Q: The target is the putative Se/S carrier protein-like domain-containing protein from Slackia heliotrinireducens.

Target sequence (residues unprefixed): MKLFKRSEGTKETLFVTFDTTTDALSFKAHAQSLGLEGKLGMIPRSLSADCGMAWEEPDRNEERLVEAIRSEGEGCHGPHRI

Starting antibody Fv (heavy chain H:, light chain L:, each numbered sequentially): VH: QVQLQESGPGLVAPSQSLSITCTVSGFSLTIRRVNWVRQPPGKGLEWLGMIDKGGSTTYNSALKSRLSISKDNSKSQVFLKMNSLHTDDTARYYCARIVAGAFLYWGQGTTLTVSS VL: DIVLTQSPASLSASVGETVTITCRASGNLNGVVAWYQQKQGKSPQLLVYSASYLADGVPSRFSGSGSGTQYSLKINSLQPEDFGSYYCQHYKNRRATFGGGTKLEIK

Folding the sequences together gives this model.
């Protein structure tokens, strides 16, 4: 039977939200050092946070994204699906 | 290994002040936040406040006139002070560290009894 | 400020049963929800974060779900060690809020 998400190549996206702009920039540097493919952009309307930016990451990288969040952790939240 | 440990006076009279110390190890207060949470006997958890890496604080709005959180980075200690104690302030007091919006690490807690 | 309302406030169940605990919010939580187990006399222990991610070492019989203003913790096949209190929690704007708790008693 099919699992909840596709294997590789999915277009589904995950978001990370932040307490501050400084937290967002720190997370960007950390995520890039871990080889994540995402980017900072404007926070989607369906999410809200103190920082107006969110990190957008392809769903295929979920495990690495979770690790990045846990290792930086303090001012970042998620992953979020919309 | 991340650890937090609370120490406090145990018993304090009403109208006096509380001072509780959270001693941390396995992480630096120069890069991490610490939060305070309390729990009255037989009741739920109540968030009290936090201090961030730069020393900026945020408090529970109902209690902020009586709360003060400070720290000494070089001693790895965070301090909770509460003035004008009531018997309602009888509780177990925890310090805790947030990760991804959740409290992953908790101290064992220290019990404060406010009684004549 | 966001208010979290847990239900039920208490429940009794037998070993092997499945139970669900609900956390309702006065506003959108955007999936920033954690669940804790607290055994009598002990510190809370994290079970679930970001609505549905299990903390390390948490048995797979625990699961979290939900979105928007309603979230749930499900415990499949209850074990004797699962009795205790359960709390939901939300975090926003450097502030945390806890639900009122659910006391789970094993028959």
């Amino acid at each position: 039977m099919k699992l909840f998400k596709r294997s590789e190549g999915t277009k589904e996206t995950l978001f990370v939200t932040f307490d501050t702009t400084t937290d967002a920039l720190s997370f960007k540097a950390h995520a890039q050092s871990l080889g994540l493919e995402g980017k900072l952009g404007m926070i989607p309307r369906s999410l809200s946070a103190d920082c107006g930016m969110a990190w957008e990451e392809p769903d295929r990288n979920e495990e690495r994204l979770v690790e990045a969040i846990r290792s930086e952790g303090e001012g970042c939240h998620g992953p979020h699906r919309i | 290994q991340v650890q937090l440990q609370e120490s406090g006076p145990g018993l304090v009279a009403p109208s006096q002040s509380l001072s509780i110390t959270c001693t941390v190890s396995g992480f630096s207060l120069t890069i991490r936040r610490v939060n305070w949470v309390r729990q009255p006997p037989g009741k739920g958890l109540e968030w009290l406040g936090m201090i961030d890496k730069g020393g900026s604080t945020t408090y529970n709005s109902a209690l902020k006139s009586r709360l003060s959180i400070s720290k000494d980075n070089s001693k790895s200690q965070v301090f909770l002070k509460m003035n004008s104690l009531h018997t309602d302030d009888t509780a177990r007091y925890y310090c805790a560290r947030i990760v991804a919006g959740a409290f992953l690490y908790w101290g064992q807690g220290t019990t404060l009894t406010v009684s004549s | 400020d966001i208010v979290l309302t847990q239900s039920p406030a208490s429940l009794s169940a037998s070993v092997g049963e499945t139970v669900t605990i609900t956390c309702r919010a006065s506003g959108n939580l955007n999936g920033v929800v954690a669940w804790y187990q607290q055994k009598q006399g002990k510190s809370p222990q994290l079970l679930v974060y970001s609505a549905s991610y299990l903390a390390d070492g948490v048995p797979s019989r625990f699961s979290g779900s939900g979105s928007g203003t309603q979230y749930s913790l499900k415990i499949n096949s209850l074990q004797p060690e699962d009795f205790g209190s359960y709390y939901c929690q939300h975090y926003k704007n450097r502030r945390a809020t806890f639900g009122g708790g659910t006391k789970l008693e094993i028959k």

A: All structures and binding effects here are computed by a model, not measured.

Q: In CDR-H3, the backbone of H:G101 hydrogen-bonds to target H77. Would the H:G101Y mutant lose grip on the target?

A: Yes, its predicted grip loosens, so the starting design remains the baseline. The model cannot place the mutant reliably. Glycine has no side chain, and a tyrosine ring may not fit where the loop comes this close to the target.

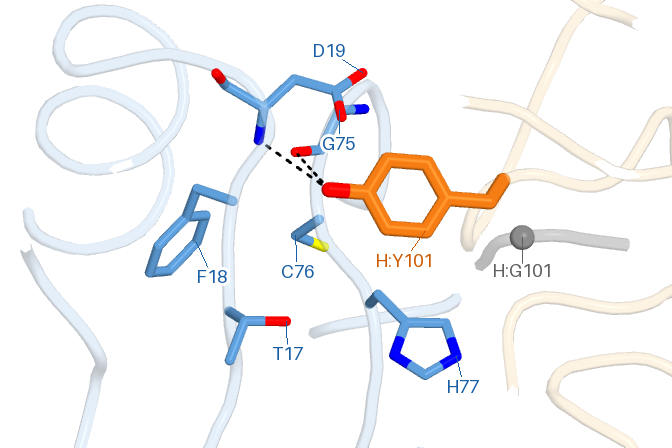
H:G101Y is shown near target T17, D19, C76 and H77, with the old side chain gray, the new one orange and target residues blue. In every panel, a dashed line is a polar contact in that particular model; the text counts only contacts that most of the models share.

Q: H:R32 in CDR-H1 hydrogen-bonds to the backbone of S71. L:Y53 in CDR-L2 hydrogen-bonds to E62 and rests against E62, V66 and P79. How would affinity compare with H:R32N and L:Y53P?

A: Predicted affinity is lower than the baseline's, and no dependable pose emerges. Asparagine has less reach than arginine, and proline cannot donate a hydrogen bond to E62. Either replacement could be responsible.

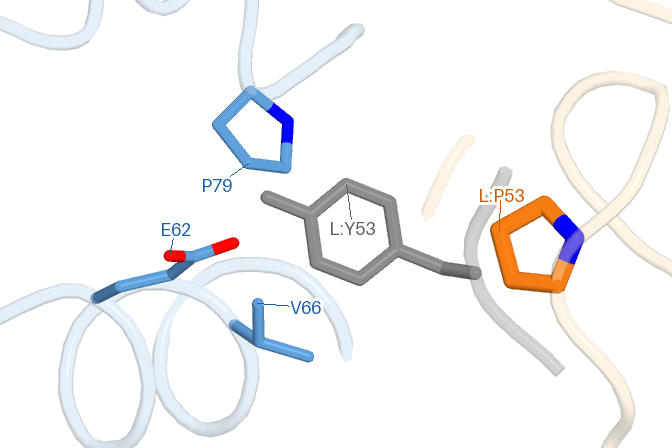
L:Y53P is shown with target E62, V66 and P79.

Q: H:I31 in CDR-H1 only grazes E74, and L:A55 in CDR-L2 has no lasting target contact. Does the binder bind better with H:I31S and L:A55E?

A: Yes, it is predicted to bind better, and this mutant becomes the baseline. H:S31 still grazes E74, while L:E55 forms a salt bridge with R70, taking over from L:D56. The H:R33 bridge to D19 and the L:N93 contact with D50 also drop out. Glutamate may be better placed to meet R70, although neither replacement is tested alone.

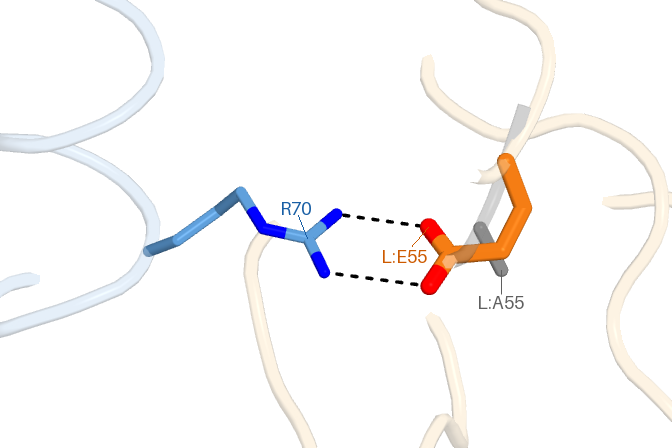
L:A55E is shown with target R70.

Q: H:R33 in CDR-H1 lies against E74, holding it with a salt bridge and a backbone hydrogen bond, while L:E55 pairs with R70. Do H:R33K and L:E55Y together strengthen, weaken or preserve binding?

A: They weaken it greatly, by this estimate, and the pose becomes uncertain. Lysine keeps the charge but lacks arginine's broad hydrogen-bonding head, and tyrosine cannot form a salt bridge with R70. Disturbing two charge pairs at once may explain the size of the drop.

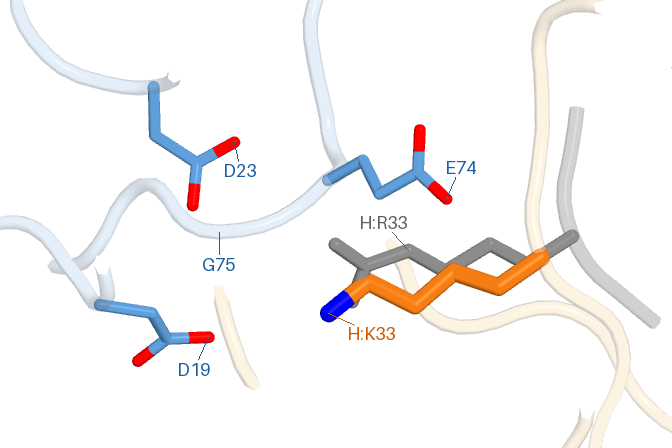
H:R33K is shown with target D19, D23, E74 and G75.

Q: The framework residue L:Y49 brushes V66, R70 and G78, near the bridge from L:E55 to R70. Would binding suffer with L:Y49D and L:E55R?

A: Yes, binding is predicted to suffer. L:D49 picks up a salt bridge with R70, but L:R55 puts a positive charge beside that same arginine. H:R33 regains D19, while H:R32 loses S71 and L:N30 loses S48. Repulsion and those lost contacts plausibly outweigh the new bridges.

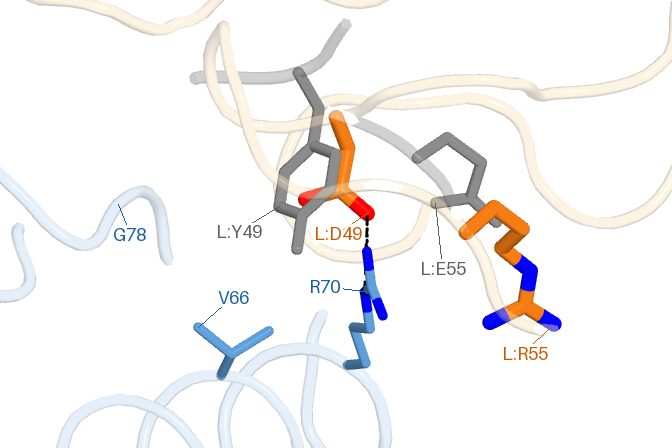
L:Y49D and L:E55R are shown with target V66, R70 and G78.

Q: H:S31 skims E74, and L:Y53 hydrogen-bonds to E62 while covering V66 and P79. Is a mutant with H:S31G and L:Y53R expected to keep, gain or lose binding?

A: It is expected to keep it, and the baseline stays. H:G31 remains at the fringe of E74. L:R53 forms a salt bridge with E62 and lies against P79, but no longer against V66. A long side chain with a hydrogen-bond donor at its tip seems able to do much of tyrosine's job.

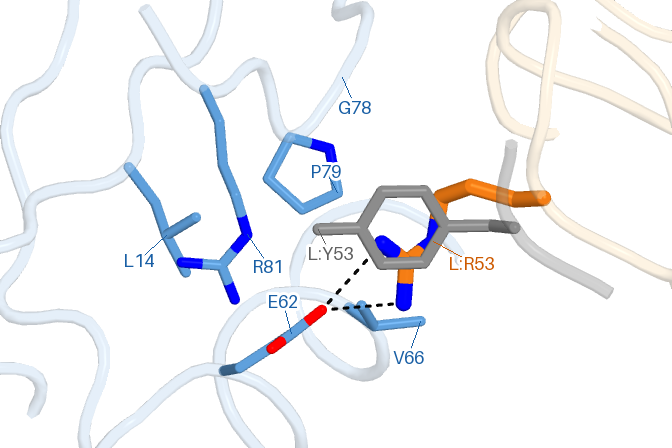
L:Y53R is shown with target E62, V66 and P79.

Q: H:R32 hydrogen-bonds to the S71 backbone and leans on E74, and L:Y53 spans E62, V66 and P79. Would H:R32L with L:Y53I loosen the grip?

A: Yes, the predicted grip loosens sharply, with no trustworthy pose. Both new side chains are pure hydrocarbon, so neither can make its predecessor's hydrogen bond. That suggests polar tips matter here, without showing which matters more.

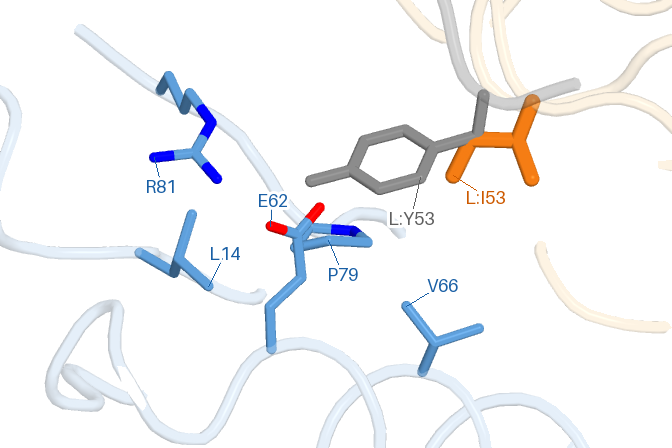
L:Y53I is shown with target E62, V66 and P79.

Q: In this baseline, H:G101 lightly touches C76 and H77. Imagine a mutant differing only by H:G101N. How would its affinity compare?

A: Predicted affinity is lower, and the model settles on no clear pose. Asparagine is smaller and more polar than tyrosine, yet it too falls behind. The position may lack room, or the loop may need glycine's backbone freedom.

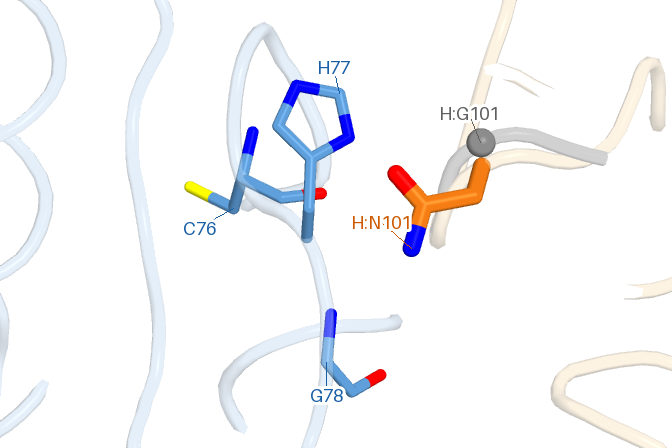
H:G101N is shown with target C76, H77 and G78.

Q: H:G101 sits at the edge of C76 and H77, and L:Y49 at the edge of V66, R70 and G78. Is binding better with H:G101A and L:Y49N?

A: No, it is predicted to be far worse, and the placement is unreliable. Such faint contacts do not explain so large a loss. Even a methyl group might crowd H:101, or the L:Y49 ring might support the neighboring loops.

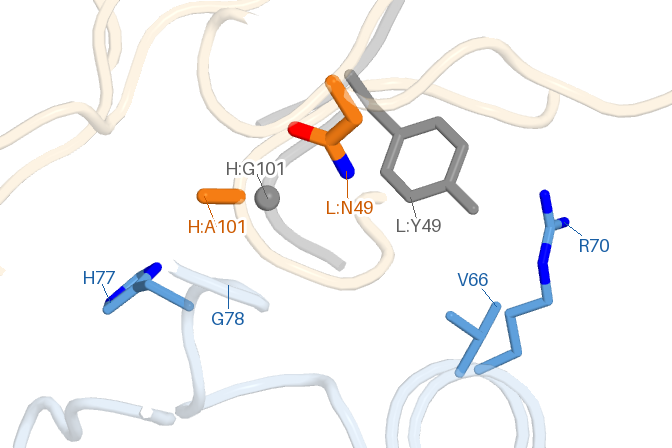
H:G101A and L:Y49N are shown with target V66, R70, H77 and G78.

Q: L:K92 in CDR-L3 forms a salt bridge with D50. What is your best estimate of the effect of L:K92L?

A: It preserves binding, by this estimate, and the baseline is unchanged. Leucine makes no persistent target contact, but L:N93 settles against D50 and H:R33 bridges to D19. The lysine's bridge appears dispensable, perhaps because these contacts compensate.

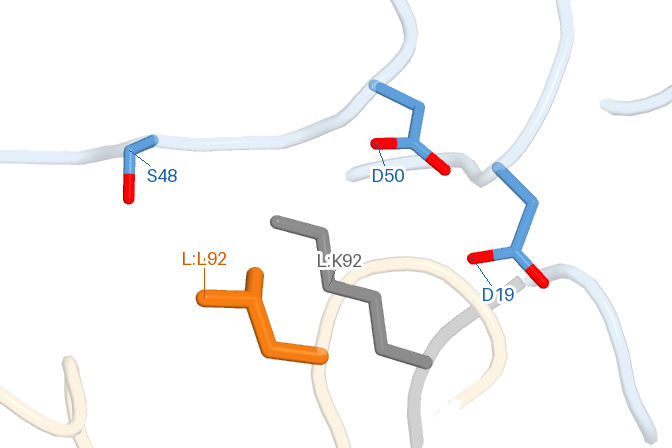
L:K92L is shown with target D19, S48 and D50.

Q: L:G31 in CDR-L1 grazes H80, and the backbone of L:N93 in CDR-L3 hydrogen-bonds to D19. Would binding suffer with L:G31S and L:N93F?

A: No, it is predicted to hold steady, so neither is carried forward. L:S31 still only grazes H80, and L:F93 rests on D50 in place of the bond to D19. L:K92 loses its bridge to D50 as H:R33 gains one to D19, which looks like an even trade.

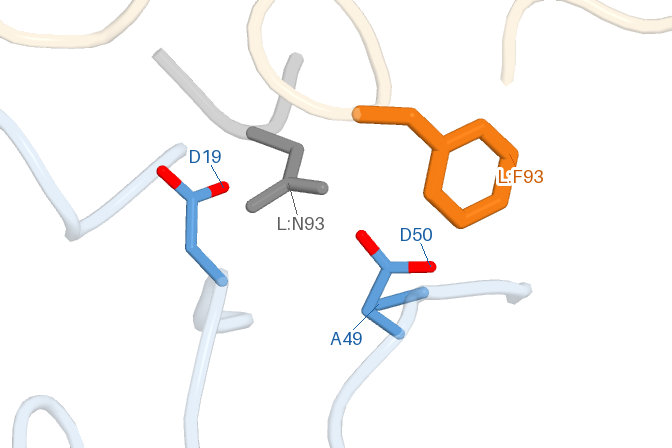
L:N93F is shown with target D19, A49 and D50.

Q: H:G101 brushes C76 and H77, while L:Y53 bonds to E62 and lies across V66 and P79. Should a mutant with H:G101L and L:Y53V keep, gain or lose binding?

A: It is expected to lose a great deal, and no convincing pose is found. Leucine adds bulk where other side chains have fared poorly, and valine is short and cannot hydrogen-bond to E62. Both may contribute.

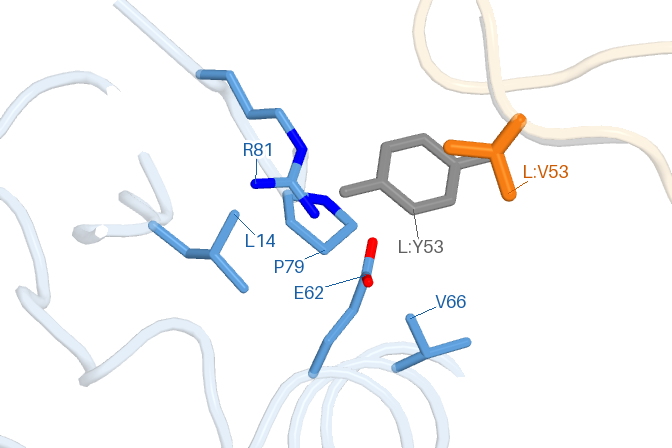
L:Y53V is shown with target E62, V66 and P79, with the mutant overlaid on the baseline's pose.

Q: L:N30 in CDR-L1 sits against S48 and hydrogen-bonds to its backbone, while its own backbone bonds to H80. Would L:N30D lose grip?

A: No, its predicted grip stays about the same, as does the baseline. Aspartate keeps those contacts, adds a hydrogen bond to the S48 side chain and touches L47, and H:R33 again reaches D19. Its similar shape probably explains the tolerance, but the extra contacts bring no evident gain.

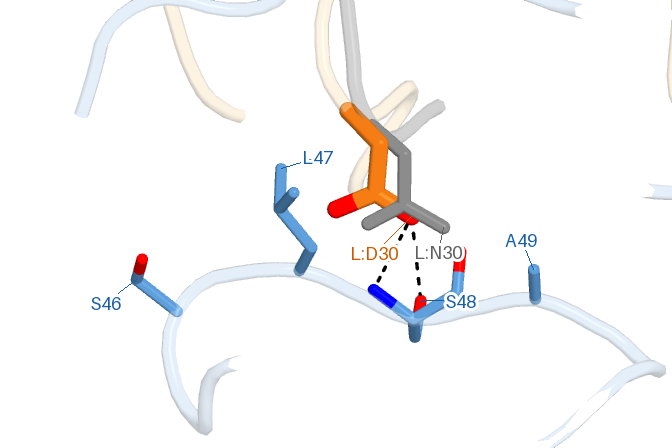
L:N30D is shown with target S46, L47, S48 and A49.

Q: L:R94 in CDR-L3 makes only glancing contact with D19. How would affinity compare with L:R94M alone?

A: Predicted affinity is higher, and this mutant is the new baseline. Methionine nestles against D19, which also gains a salt bridge from H:R33 and a hydrogen bond from L:Y91. L:N93 meets D50, while L:K92 loses its bridge there and L:N30 stops packing against S48. The arginine was not pairing with D19, and a neutral, flexible chain may let its neighbors close around that aspartate.

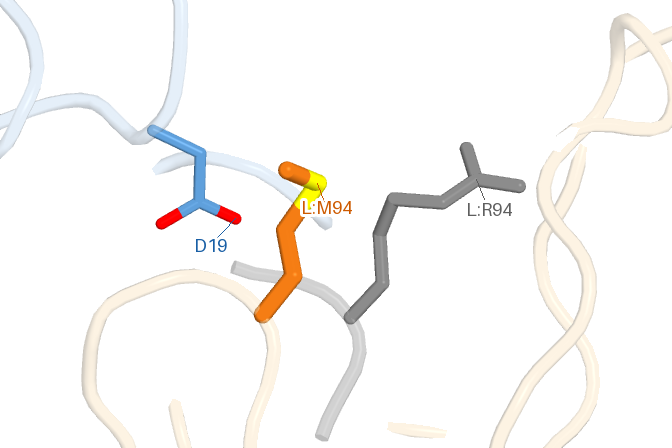
L:R94M is shown with target D19.

Q: H:R33 now bridges D19, D23 and E74, with a backbone bond to E74 too. L:S50 in CDR-L2 rests on G78 and hydrogen-bonds to its backbone. Is binding better with H:R33S and L:S50P?

A: No, it is predicted to be much worse, with no reliable pose. Serine has neither the charge nor the reach for three carboxylates, and proline removes a hydroxyl and constrains the loop. Either could account for the loss.

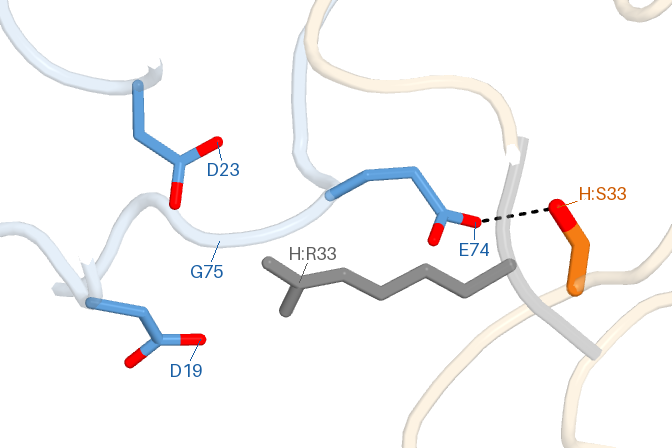
H:R33S is shown with target D19, D23, E74 and G75.

Q: H:I98 in CDR-H3 skims E74, and L:V32 in CDR-L1 skims H77 and H80. Do H:I98T and L:V32Y strengthen, weaken or preserve binding?

A: They strengthen it, by this estimate, and both join the baseline. H:T98 only brushes G73 and E74. L:Y32 fits against S48, H77 and H80 and hydrogen-bonds to T17 and the S48 backbone. L:S50 shifts its hydrogen bond from G78 to P79, and L:N30 trades L47 and H80 for packing on S48. Tyrosine plausibly fills space that valine left open, though its share is not isolated.

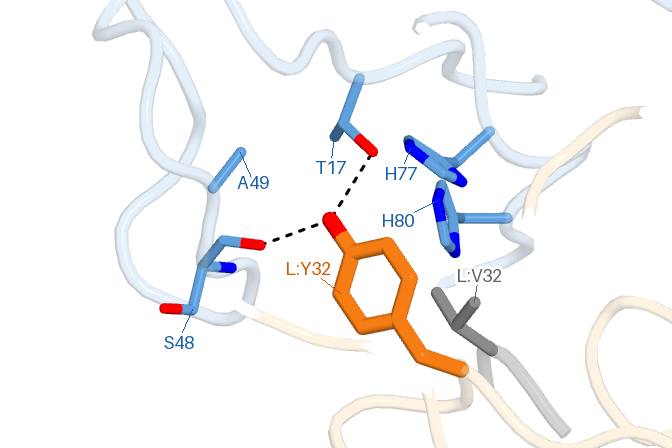
L:V32Y is shown with target T17, S48, H77 and H80.

Q: Which design is best overall?

A: The one carrying H:I31S, H:I98T, L:V32Y, L:A55E and L:R94M. It is predicted to bind far better than the start, with moderate confidence in its interface.

Its sequence is: VH: QVQLQESGPGLVAPSQSLSITCTVSGFSLTSRRVNWVRQPPGKGLEWLGMIDKGGSTTYNSALKSRLSISKDNSKSQVFLKMNSLHTDDTARYYCARTVAGAFLYWGQGTTLTVSS VL: DIVLTQSPASLSASVGETVTITCRASGNLNGYVAWYQQKQGKSPQLLVYSASYLEDGVPSRFSGSGSGTQYSLKINSLQPEDFGSYYCQHYKNMRATFGGGTKLEIK

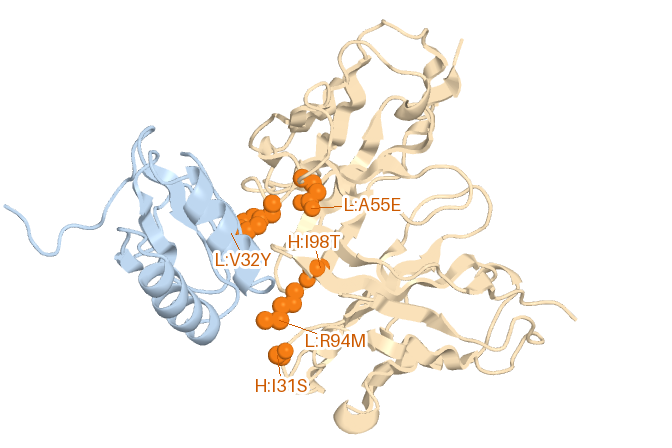
The final complex shows the target in pale blue, the binder in pale orange and the side chains that differ from the start as orange spheres.

Q: What does this target want from a binder?

A: The predictions favor arginine at H:33 for the acidic cluster of D19, D23 and E74, arginine beside it at H:32, and glutamate at L:55 facing R70. They favor tyrosine at L:32 between T17, S48, H77 and H80, and a long hydrogen-bond donor, tyrosine or arginine, at L:53 for E62 and P79. Near D19, methionine suits L:94 better than arginine, alongside the hydrogen bond from L:Y91. CDR-H3 meets G73 and H77 through the backbone of H:A100, next to a glycine at H:101. L:30, L:92 and L:93 appear more forgiving.

The predictions argue against side chains at H:101, positive charge beside R70, short nonpolar residues at L:53, and replacing L:Y49, L:S50 or either CDR-H1 arginine. Most of this rests on paired replacements; the clearest single-position evidence is for glycine at H:101 and methionine at L:94.